Student: The target is a DUF6471 domain-containing protein from Pseudomonadota: MAAKGKDWKAKVKGTLKAELKRQGLSYADLAERLSAIGVKDNELNIKNKINRGTFTAIFLFQCLEAIGCRTIHLENL

The starting nanobody, numbered sequentially along its chain, is: QVQLVESGGGLVQAGGSLRLSCAASGFIVSEVASAWYRQAPGKEREWVAAIYFIGNSTKYADSVKGRFTISRDNAKNTVYLQMNSLKPEDTAVYYCYVVTRGEYWGQGTQVTVSA

Predicted complex (target, then binder):
Amino acid sequence: MAAKGKDWKAKVKGTLKAELKRQGLSYADLAERLSAIGVKDNELNIKNKINRGTFTAIFLFQCLEAIGCRTIHLENL
Amino acid sequence: QVQLVESGGGLVQAGGSLRLSCAASGFIVSEVASAWYRQAPGKEREWVAAIYFIGNSTKYADSVKGRFTISRDNAKNTVYLQMNSLKPEDTAVYYCYVVTRGEYWGQGTQVTVSA
Repeated sequence: MAAKGKDWKAKVKGTLKAELKRQGLSYADLAERLSAIGVKDNELNIKNKINRGTFTAIFLFQCLEAIGCRTIHLENL
Repeated sequence: QVQLVESGGGLVQAGGSLRLSCAASGFIVSEVASAWYRQAPGKEREWVAAIYFIGNSTKYADSVKGRFTISRDNAKNTVYLQMNSLKPEDTAVYYCYVVTRGEYWGQGTQVTVSA
């Protein structure tokens, strides 16, 4: 019985979405926090990037920086 | 409670230098991103620089790149903005900004650069 492959796009966007939800942050809140660290983006573009699940690792780290998230628990993906 | 206290502003001639300080309490500066903003009379508030907790990296607005340096002293829980080669267009109220569970601003410190 072959094991199913993992959907990496779903895991990546799920990681970021879960952390935003855990902190009670909207995409508008994220946009404001990103601007404070010099990352220009707007709420709609951020929403689209996250929902597509194809954002860069650079964007992911910028988001984690902007929301003060210092840890990700990979065992829960 | 979270507090940010800015200091180091003043009057300086063009070409001069100032160092702004943002003393923080209620959180650890090395665990969050910090930024400096400025607002000149009649203008919108402008982002100036940020220092990241990931990788201890920094980013600057194009208008100050090469002249300003953001840094922090973890022992003093303080963020700095070293401003060199100051120009009259750098005249503004400078604000410290920190993103943690909430967004926190300092009261601002005036920097005036005379020709």

Tutor: All structures and binding outcomes here are computed, not measured.

Student: What do Tyr52Leu and Thr100Gln do? Tyr52 in CDR2 touches the target's Ile37 and Glu65 and hydrogen-bonds to Ile37's backbone, while Thr100 in CDR3 bonds through its backbone to target Arg33.

Tutor: Predicted binding is greatly improved, making this the best design so far. Leu52 keeps both neighbors without the hydrogen bond, and Gln100 lies against target Gly68. A compact hydrophobic side chain may suit Ile37, but the mutations come together, so neither can take the credit.

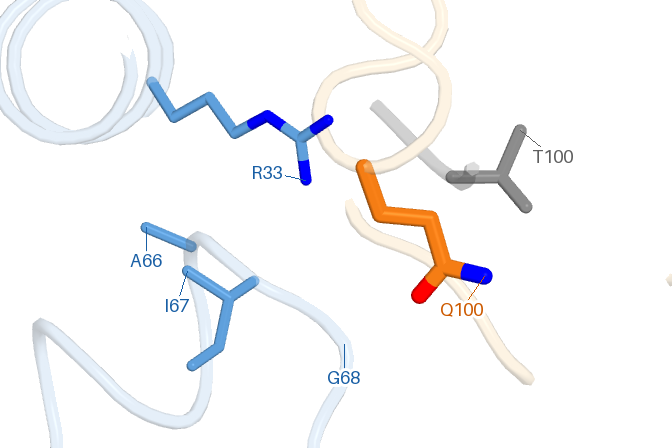
Thr100Gln near target Arg33, Ala66, Ile67 and Gly68, with the old side chain gray, the new one orange and target residues blue. In every panel, a dashed line is a polar contact in that particular model; a bond that most other predictions lack is treated as absent in the text.

Student: Building on that, what about Gly102Pro? This CDR3 glycine has no steady target contact.

Tutor: The mutant outperforms in silico and is carried forward. Pro102 only grazes target Arg33, but the binder's Gln100 gains a hydrogen bond to the backbone of target Ala66. Proline restricts backbone motion, so it probably holds the loop in a useful shape.

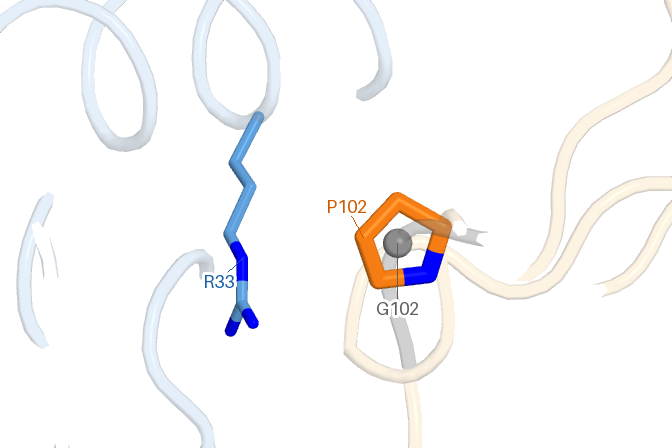
Gly102Pro beside target Arg33.

Student: And Ala33Ser in CDR1, where the alanine rests against target Glu65?

Tutor: Predicted binding is essentially unchanged, so Ala33 stays. Serine hydrogen-bonds to Glu65, but that may only repay the cost of taking both groups away from water.

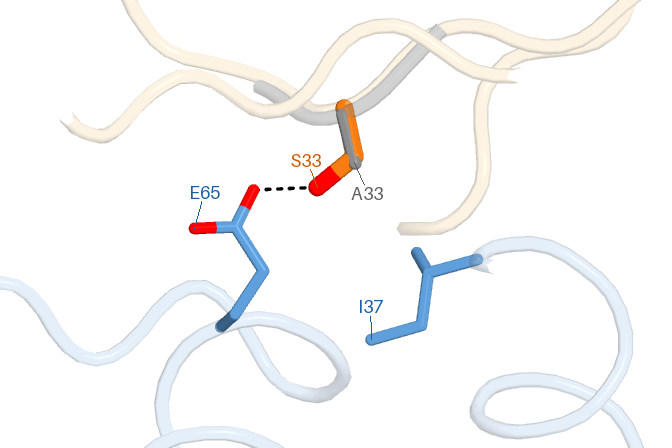
Ala33Ser with target Ile37 and Glu65.

Student: How about Ser34Asn in CDR1, Gly55Phe in CDR2 and Glu103Lys in CDR3? None of the old residues steadily touches the target.

Tutor: Predicted affinity is higher, and this becomes the best design so far. Phe55 lies against the target's Phe61 and Glu65, its backbone bonding to Glu65, and binder Ile54 now reaches target Gly68 and Cys69. Asn34 and Lys103 make no lasting contact. Covering an aromatic patch with a ring is a plausible explanation, though Gly55Phe is not isolated.

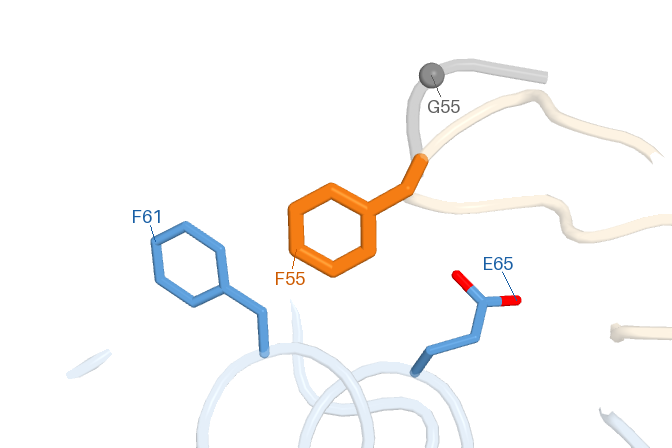
Gly55Phe with target Phe61 and Glu65.

Student: What happens with Pro102Arg? The proline just brushes target Glu32 and Arg33.

Tutor: Predicted binding is sharply reduced. Arg102 hardly reaches Arg33, and binder Ile54 loses the target's Gly68, Cys69 and Arg70. A new salt bridge from binder Lys103 to target Glu32 doesn't compensate. Losing proline's stiffness may change how the whole nanobody sits.

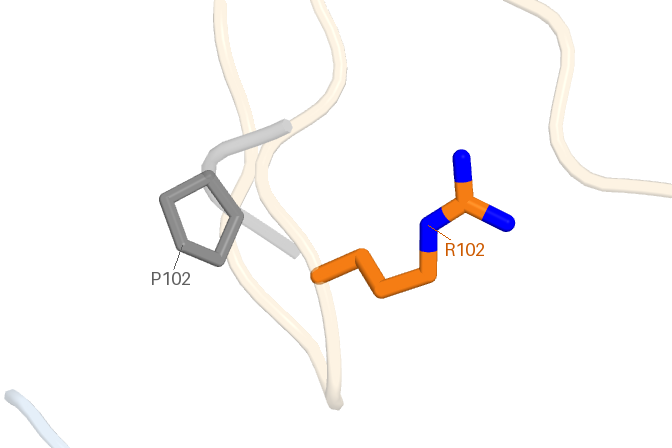
Pro102Arg, with the old binder laid onto the new pose and no target residue close enough to draw.

Student: Consider Ile54Phe with Gln100Ser. Ile54 touches the target's Glu65, Gly68, Cys69 and Arg70, with a backbone bond to Glu65. Gln100 hydrogen-bonds to the backbones of target Glu65 and Ala66.

Tutor: The pair is computed to be strongly unfavorable. Phe54 keeps its backbone bond but turns toward target Phe61 and Leu64, while binder Phe55 loses Phe61. Ser100 contacts target Arg33 and Ile67 instead of its former partners. The neighboring rings may compete for one patch, and serine may be too short to replace glutamine.

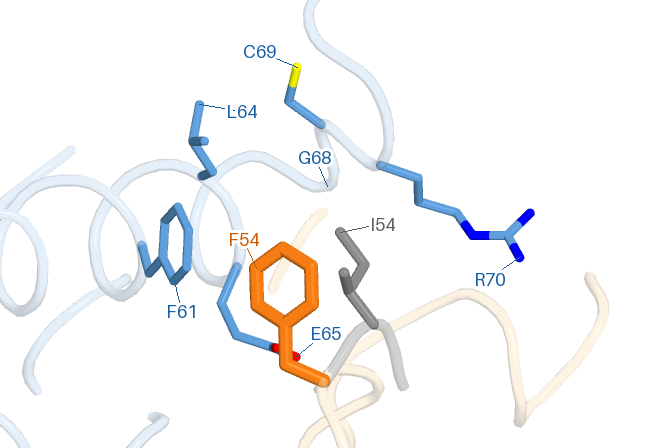
Ile54Phe with target Phe61, Leu64, Glu65, Gly68, Cys69 and Arg70.

Student: What of Ala33Lys, Val99Ile and Gln100Asp? Ala33 now skims target Ile37 and Glu65, Val99 in CDR3 touches target Arg33, Ala36 and Ile37, and Gln100 bonds to the target's backbone.

Tutor: This mutant underperforms badly in silico. Lys33 bonds to the backbone of target Ala66, Ile99 trades target Ala36 and Ile37 for Glu32, and Asp100 has only a backbone bond to target Arg33. Larger residues may crowd the interface, and aspartate cannot donate hydrogen bonds as glutamine's amide does.

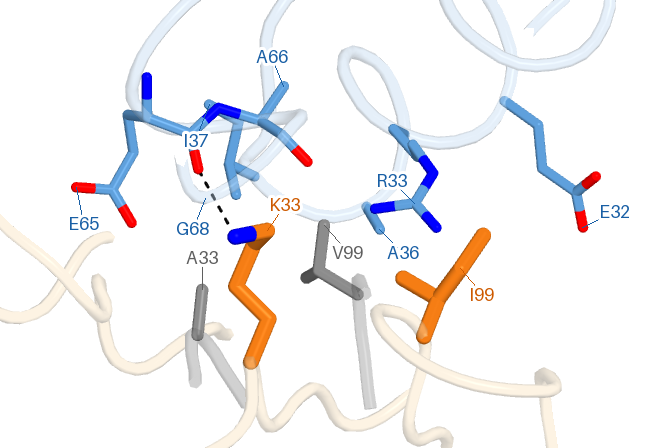
Val99Ile and Ala33Lys with target residues including Arg33, Ala36, Ile37 and Ala66.

Student: And Phe53Asp with Ile54Ala? Both CDR2 residues bond through their backbones to target Glu65 and cover the stretch from Gly68 to Arg70.

Tutor: Predicted affinity is far lower. The mutant has no reliable placement on the target, so its contacts can't be read. Presumably, removing so much hydrophobic surface while adding a negative charge near Glu65 undermines the loop's hold.

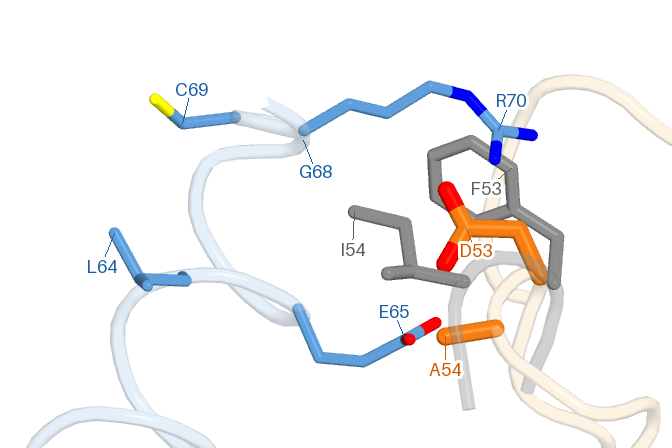
Ile54Ala and Phe53Asp, laid onto the earlier design's pose, near target Glu65, Gly68, Cys69 and Arg70.

Student: What about Phe53Tyr alone? The phenylalanine touches target Glu65, Gly68 and Arg70.

Tutor: Predicted binding stays about level, and Phe53 is retained. Tyr53 keeps the backbone bond to Glu65 and the contact with Arg70, though not the other packing. Either ring seems adequate beside that arginine.

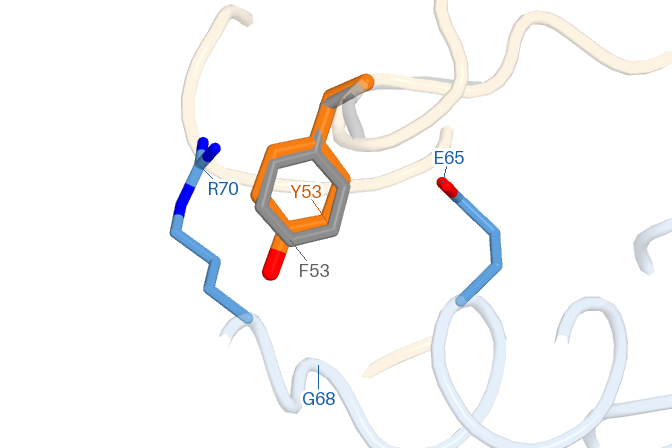
Phe53Tyr with target Glu65, Gly68 and Arg70.

Student: Take Ala50Arg, Ile54Trp and Val99Ser. Ala50 in CDR2 touches target Ile37, Ile54 reaches from target Glu65 to Arg70, and Val99 meets target Arg33, Ala36 and Ile37.

Tutor: Together they are expected to hurt a great deal, and the pose moves. Arg50 bonds to the backbone of target Ile37, and Ser99 to that of target Ala66. Trp54 takes target Phe61 from binder Phe55, as Phe54 did. The new hydrogen bonds apparently cannot replace a close hydrophobic fit.

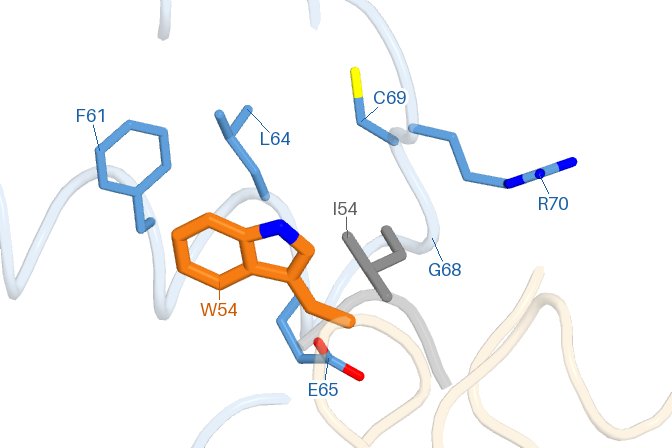
Ile54Trp with target Phe61, Leu64, Glu65, Gly68, Cys69 and Arg70.

Student: How does Val99Leu fare by itself, at that spot against target Arg33, Ala36 and Ile37?

Tutor: Predicted binding falls steeply. Leu99 keeps Arg33 and Ala36 but swaps Ile37 for target Ala66, and binder Ile54 loses target Gly68, Cys69 and Arg70. Leucine is hydrophobic too, so the likely issue is shape, with valine's short, branched side chain fitting more exactly.

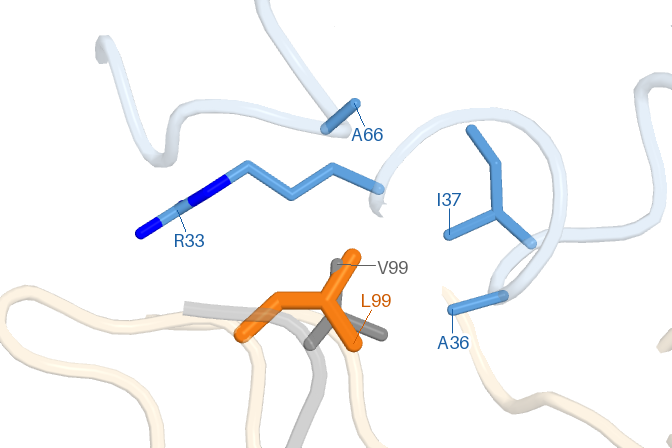
Val99Leu with target Arg33, Ala36, Ile37 and Ala66.

Student: What about Ala33Pro, Leu52Tyr and Ser57Thr? Ala33 lightly touches target Ile37 and Glu65, Leu52 sits against both, and Ser57 in CDR2 has no steady contact.

Tutor: The combination is computed to be unfavorable. Pro33 and Tyr52 both touch those target residues, Tyr52 regains its bond to Ile37's backbone, and Thr57 stays clear. However, binder Val99 loses Ile37, and Gln100 loses its bonds to the target's backbone. Extra bulk here may displace CDR3.

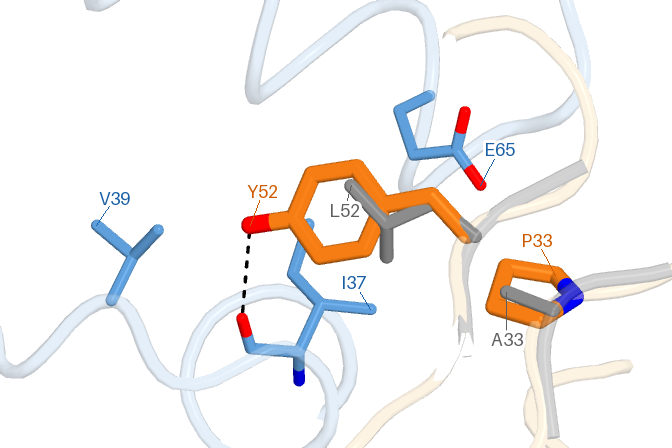
Leu52Tyr and Ala33Pro with target Ile37, Val39 and Glu65.

Student: And Val99Gln with Pro102Arg? The valine contacts target Arg33, Ala36 and Ile37, and the proline grazes target Glu32 and Arg33.

Tutor: Predicted affinity is lower. Gln99 retains only Arg33, Arg102 has no stable contact, and binder Ile54 again leaves target Gly68 to Arg70. Glutamine probably suits the nonpolar patch poorly. The loss is smaller than with Pro102Arg alone, which the contacts don't explain.

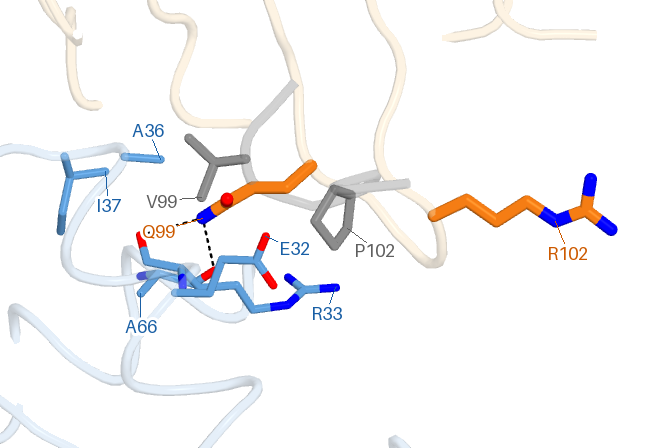
Val99Gln and Pro102Arg with target Glu32, Arg33, Ala36, Ile37 and Ala66.

Student: Suppose CDR3 takes Val99Glu, Gln100Asn and Pro102Glu. That replaces the valine on target Arg33, Ala36 and Ile37, the glutamine bonded to target Glu65 and Ala66, and the lightly touching proline.

Tutor: It underperforms the best design so far in silico. Glu99 forms a salt bridge with Arg33 but gives up Ala36 and Ile37. Asn100 bonds to Arg33 only through its backbone, and Glu102 makes no steady contact. Pairing charges seems insufficient to offset the lost packing and loop stiffness.

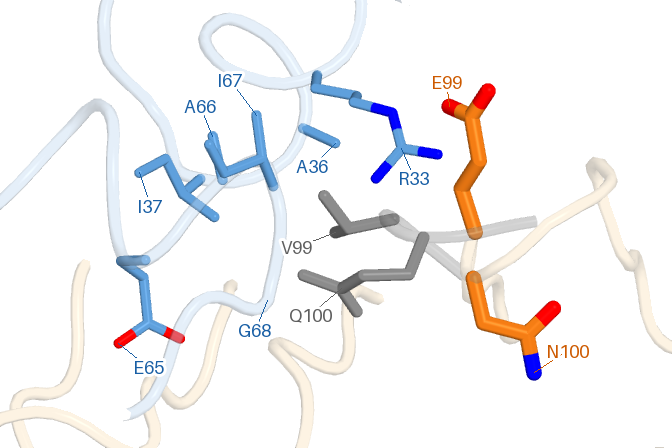
Val99Glu and Gln100Asn with target residues including Arg33, Ala36, Ile37, Glu65 and Ala66.

Student: What do Phe53Met, Ile54Val and Phe55Tyr do? The original trio surrounds target Glu65, with Phe53 and Ile54 reaching target Arg70 and Phe55 touching target Phe61.

Tutor: They are expected to hurt. Met53 keeps Glu65 and target Gly68 but loses Arg70, Val54 retains just its backbone bond, and Tyr55 has no persistent contact. Each substitution looks mild, yet together they cover less of the target, which probably explains the result.

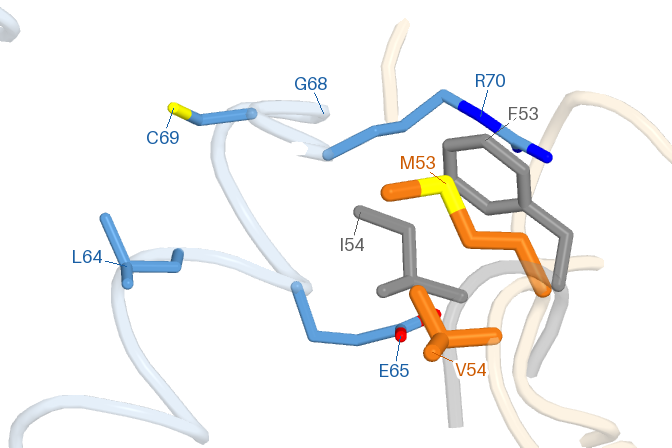
Phe53Met and Ile54Val with target Leu64, Glu65, Gly68, Cys69 and Arg70.

Student: How about Ala33His and Phe55Asn? Ala33 brushes target Ile37 and Glu65, while Phe55 lies against target Phe61 and Glu65.

Tutor: Predicted binding is much reduced. His33 bonds to Glu65's backbone and touches target Ala66, but Asn55 loses contact and binder Phe53 lets go of Glu65. Histidine may crowd a site suited to small residues, while asparagine offers Phe61 little nonpolar surface.

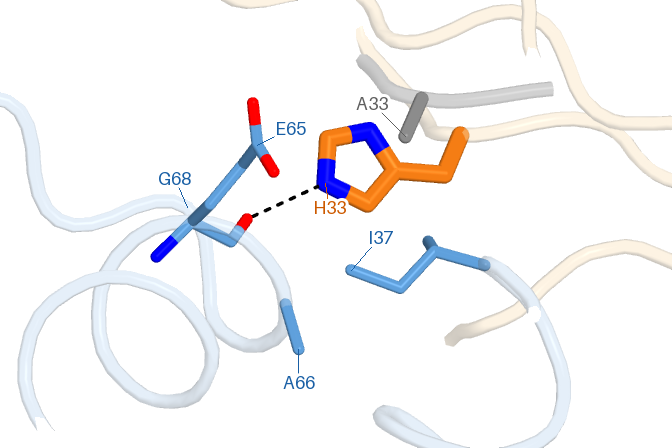
Ala33His with target Ile37, Glu65, Ala66 and Gly68.

Student: And Ile54His with Phe55Tyr? Ile54 covers target Glu65 and Gly68 to Arg70, and Phe55 meets target Phe61 and Glu65.

Tutor: Predicted affinity drops. His54 adds a hydrogen bond to Glu65 but abandons Gly68 to Arg70, and Tyr55 again makes no steady contact. Its hydroxyl may be unwelcome there, although both Tyr55 mutants also change position 54, so the cause is uncertain.

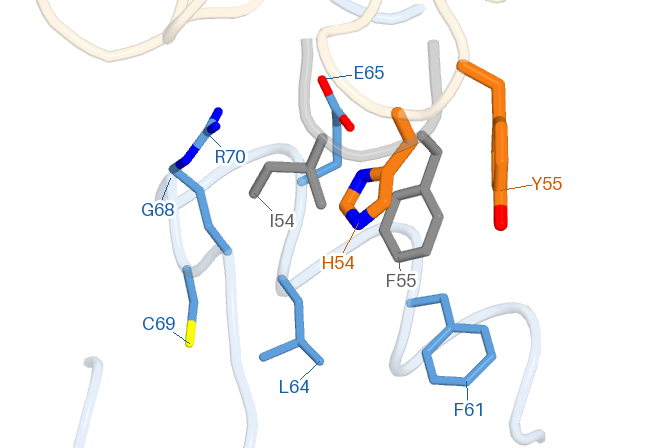
Ile54His and Phe55Tyr with target Phe61, Leu64, Glu65, Gly68, Cys69 and Arg70.

Student: What about Pro102Ser, where the proline only skims target Glu32 and Arg33?

Tutor: It is computed to be highly unfavorable. Ser102 has no lasting contact, and binder Ile54 slips from target Gly68, Cys69 and Arg70 toward Leu64. Glycine, serine and arginine all trail proline here, which points to loop shape more than size or charge.

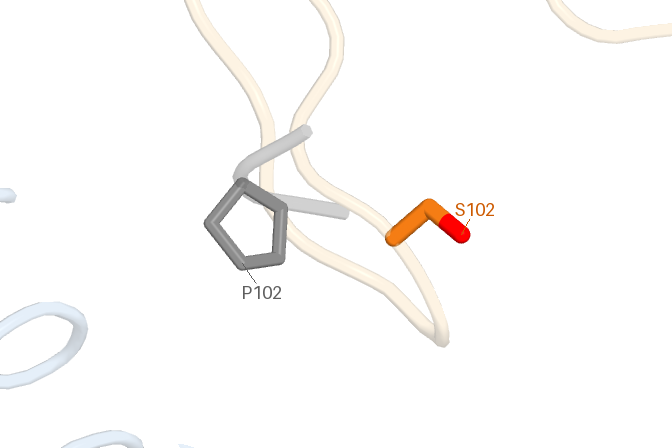
Pro102Ser, with the old binder laid onto the new pose and no target residue near enough to show.

Student: Which design is best overall?

Tutor: The one carrying Ser34Asn, Tyr52Leu, Gly55Phe, Thr100Gln, Gly102Pro and Glu103Lys. It far outperforms the starting nanobody in silico, with a moderately confident interface. Its sequence is: QVQLVESGGGLVQAGGSLRLSCAASGFIVSEVANAWYRQAPGKEREWVAAILFIFNSTKYADSVKGRFTISRDNAKNTVYLQMNSLKPEDTAVYYCYVVQRPKYWGQGTQVTVSA

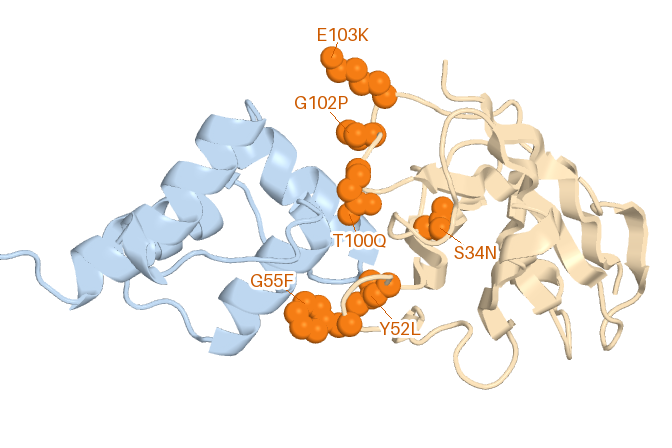
The final complex, with the target pale blue, the binder pale orange and side chains that differ from the start as orange spheres.

Student: So what does this target want from a binder?

Tutor: The predictions favor a close hydrophobic fit around the target's helical Ala36 and Ile37, supplied by framework Tyr37 and Trp47 together with Ala50, Leu52, Tyr97 and Val99. Valine's shape appears especially important.

They also favor backbone hydrogen bonds from binder positions 53 to 55 to target Glu65. The preferred side chains are an aromatic ring at 53 beside target Arg70, isoleucine at 54 along target Gly68 to Arg70, and phenylalanine at 55 against target Phe61. In CDR3, glutamine at 100 reaches the backbone of target Glu65 and Ala66, and proline at 102 probably sets the loop.

The predictions argue against replacing that proline or Val99. Less firmly, since these mutations come in groups, they disfavor bulk at binder positions 33 and 50, large rings at 54, and trading hydrophobic contact for an extra hydrogen bond or salt bridge.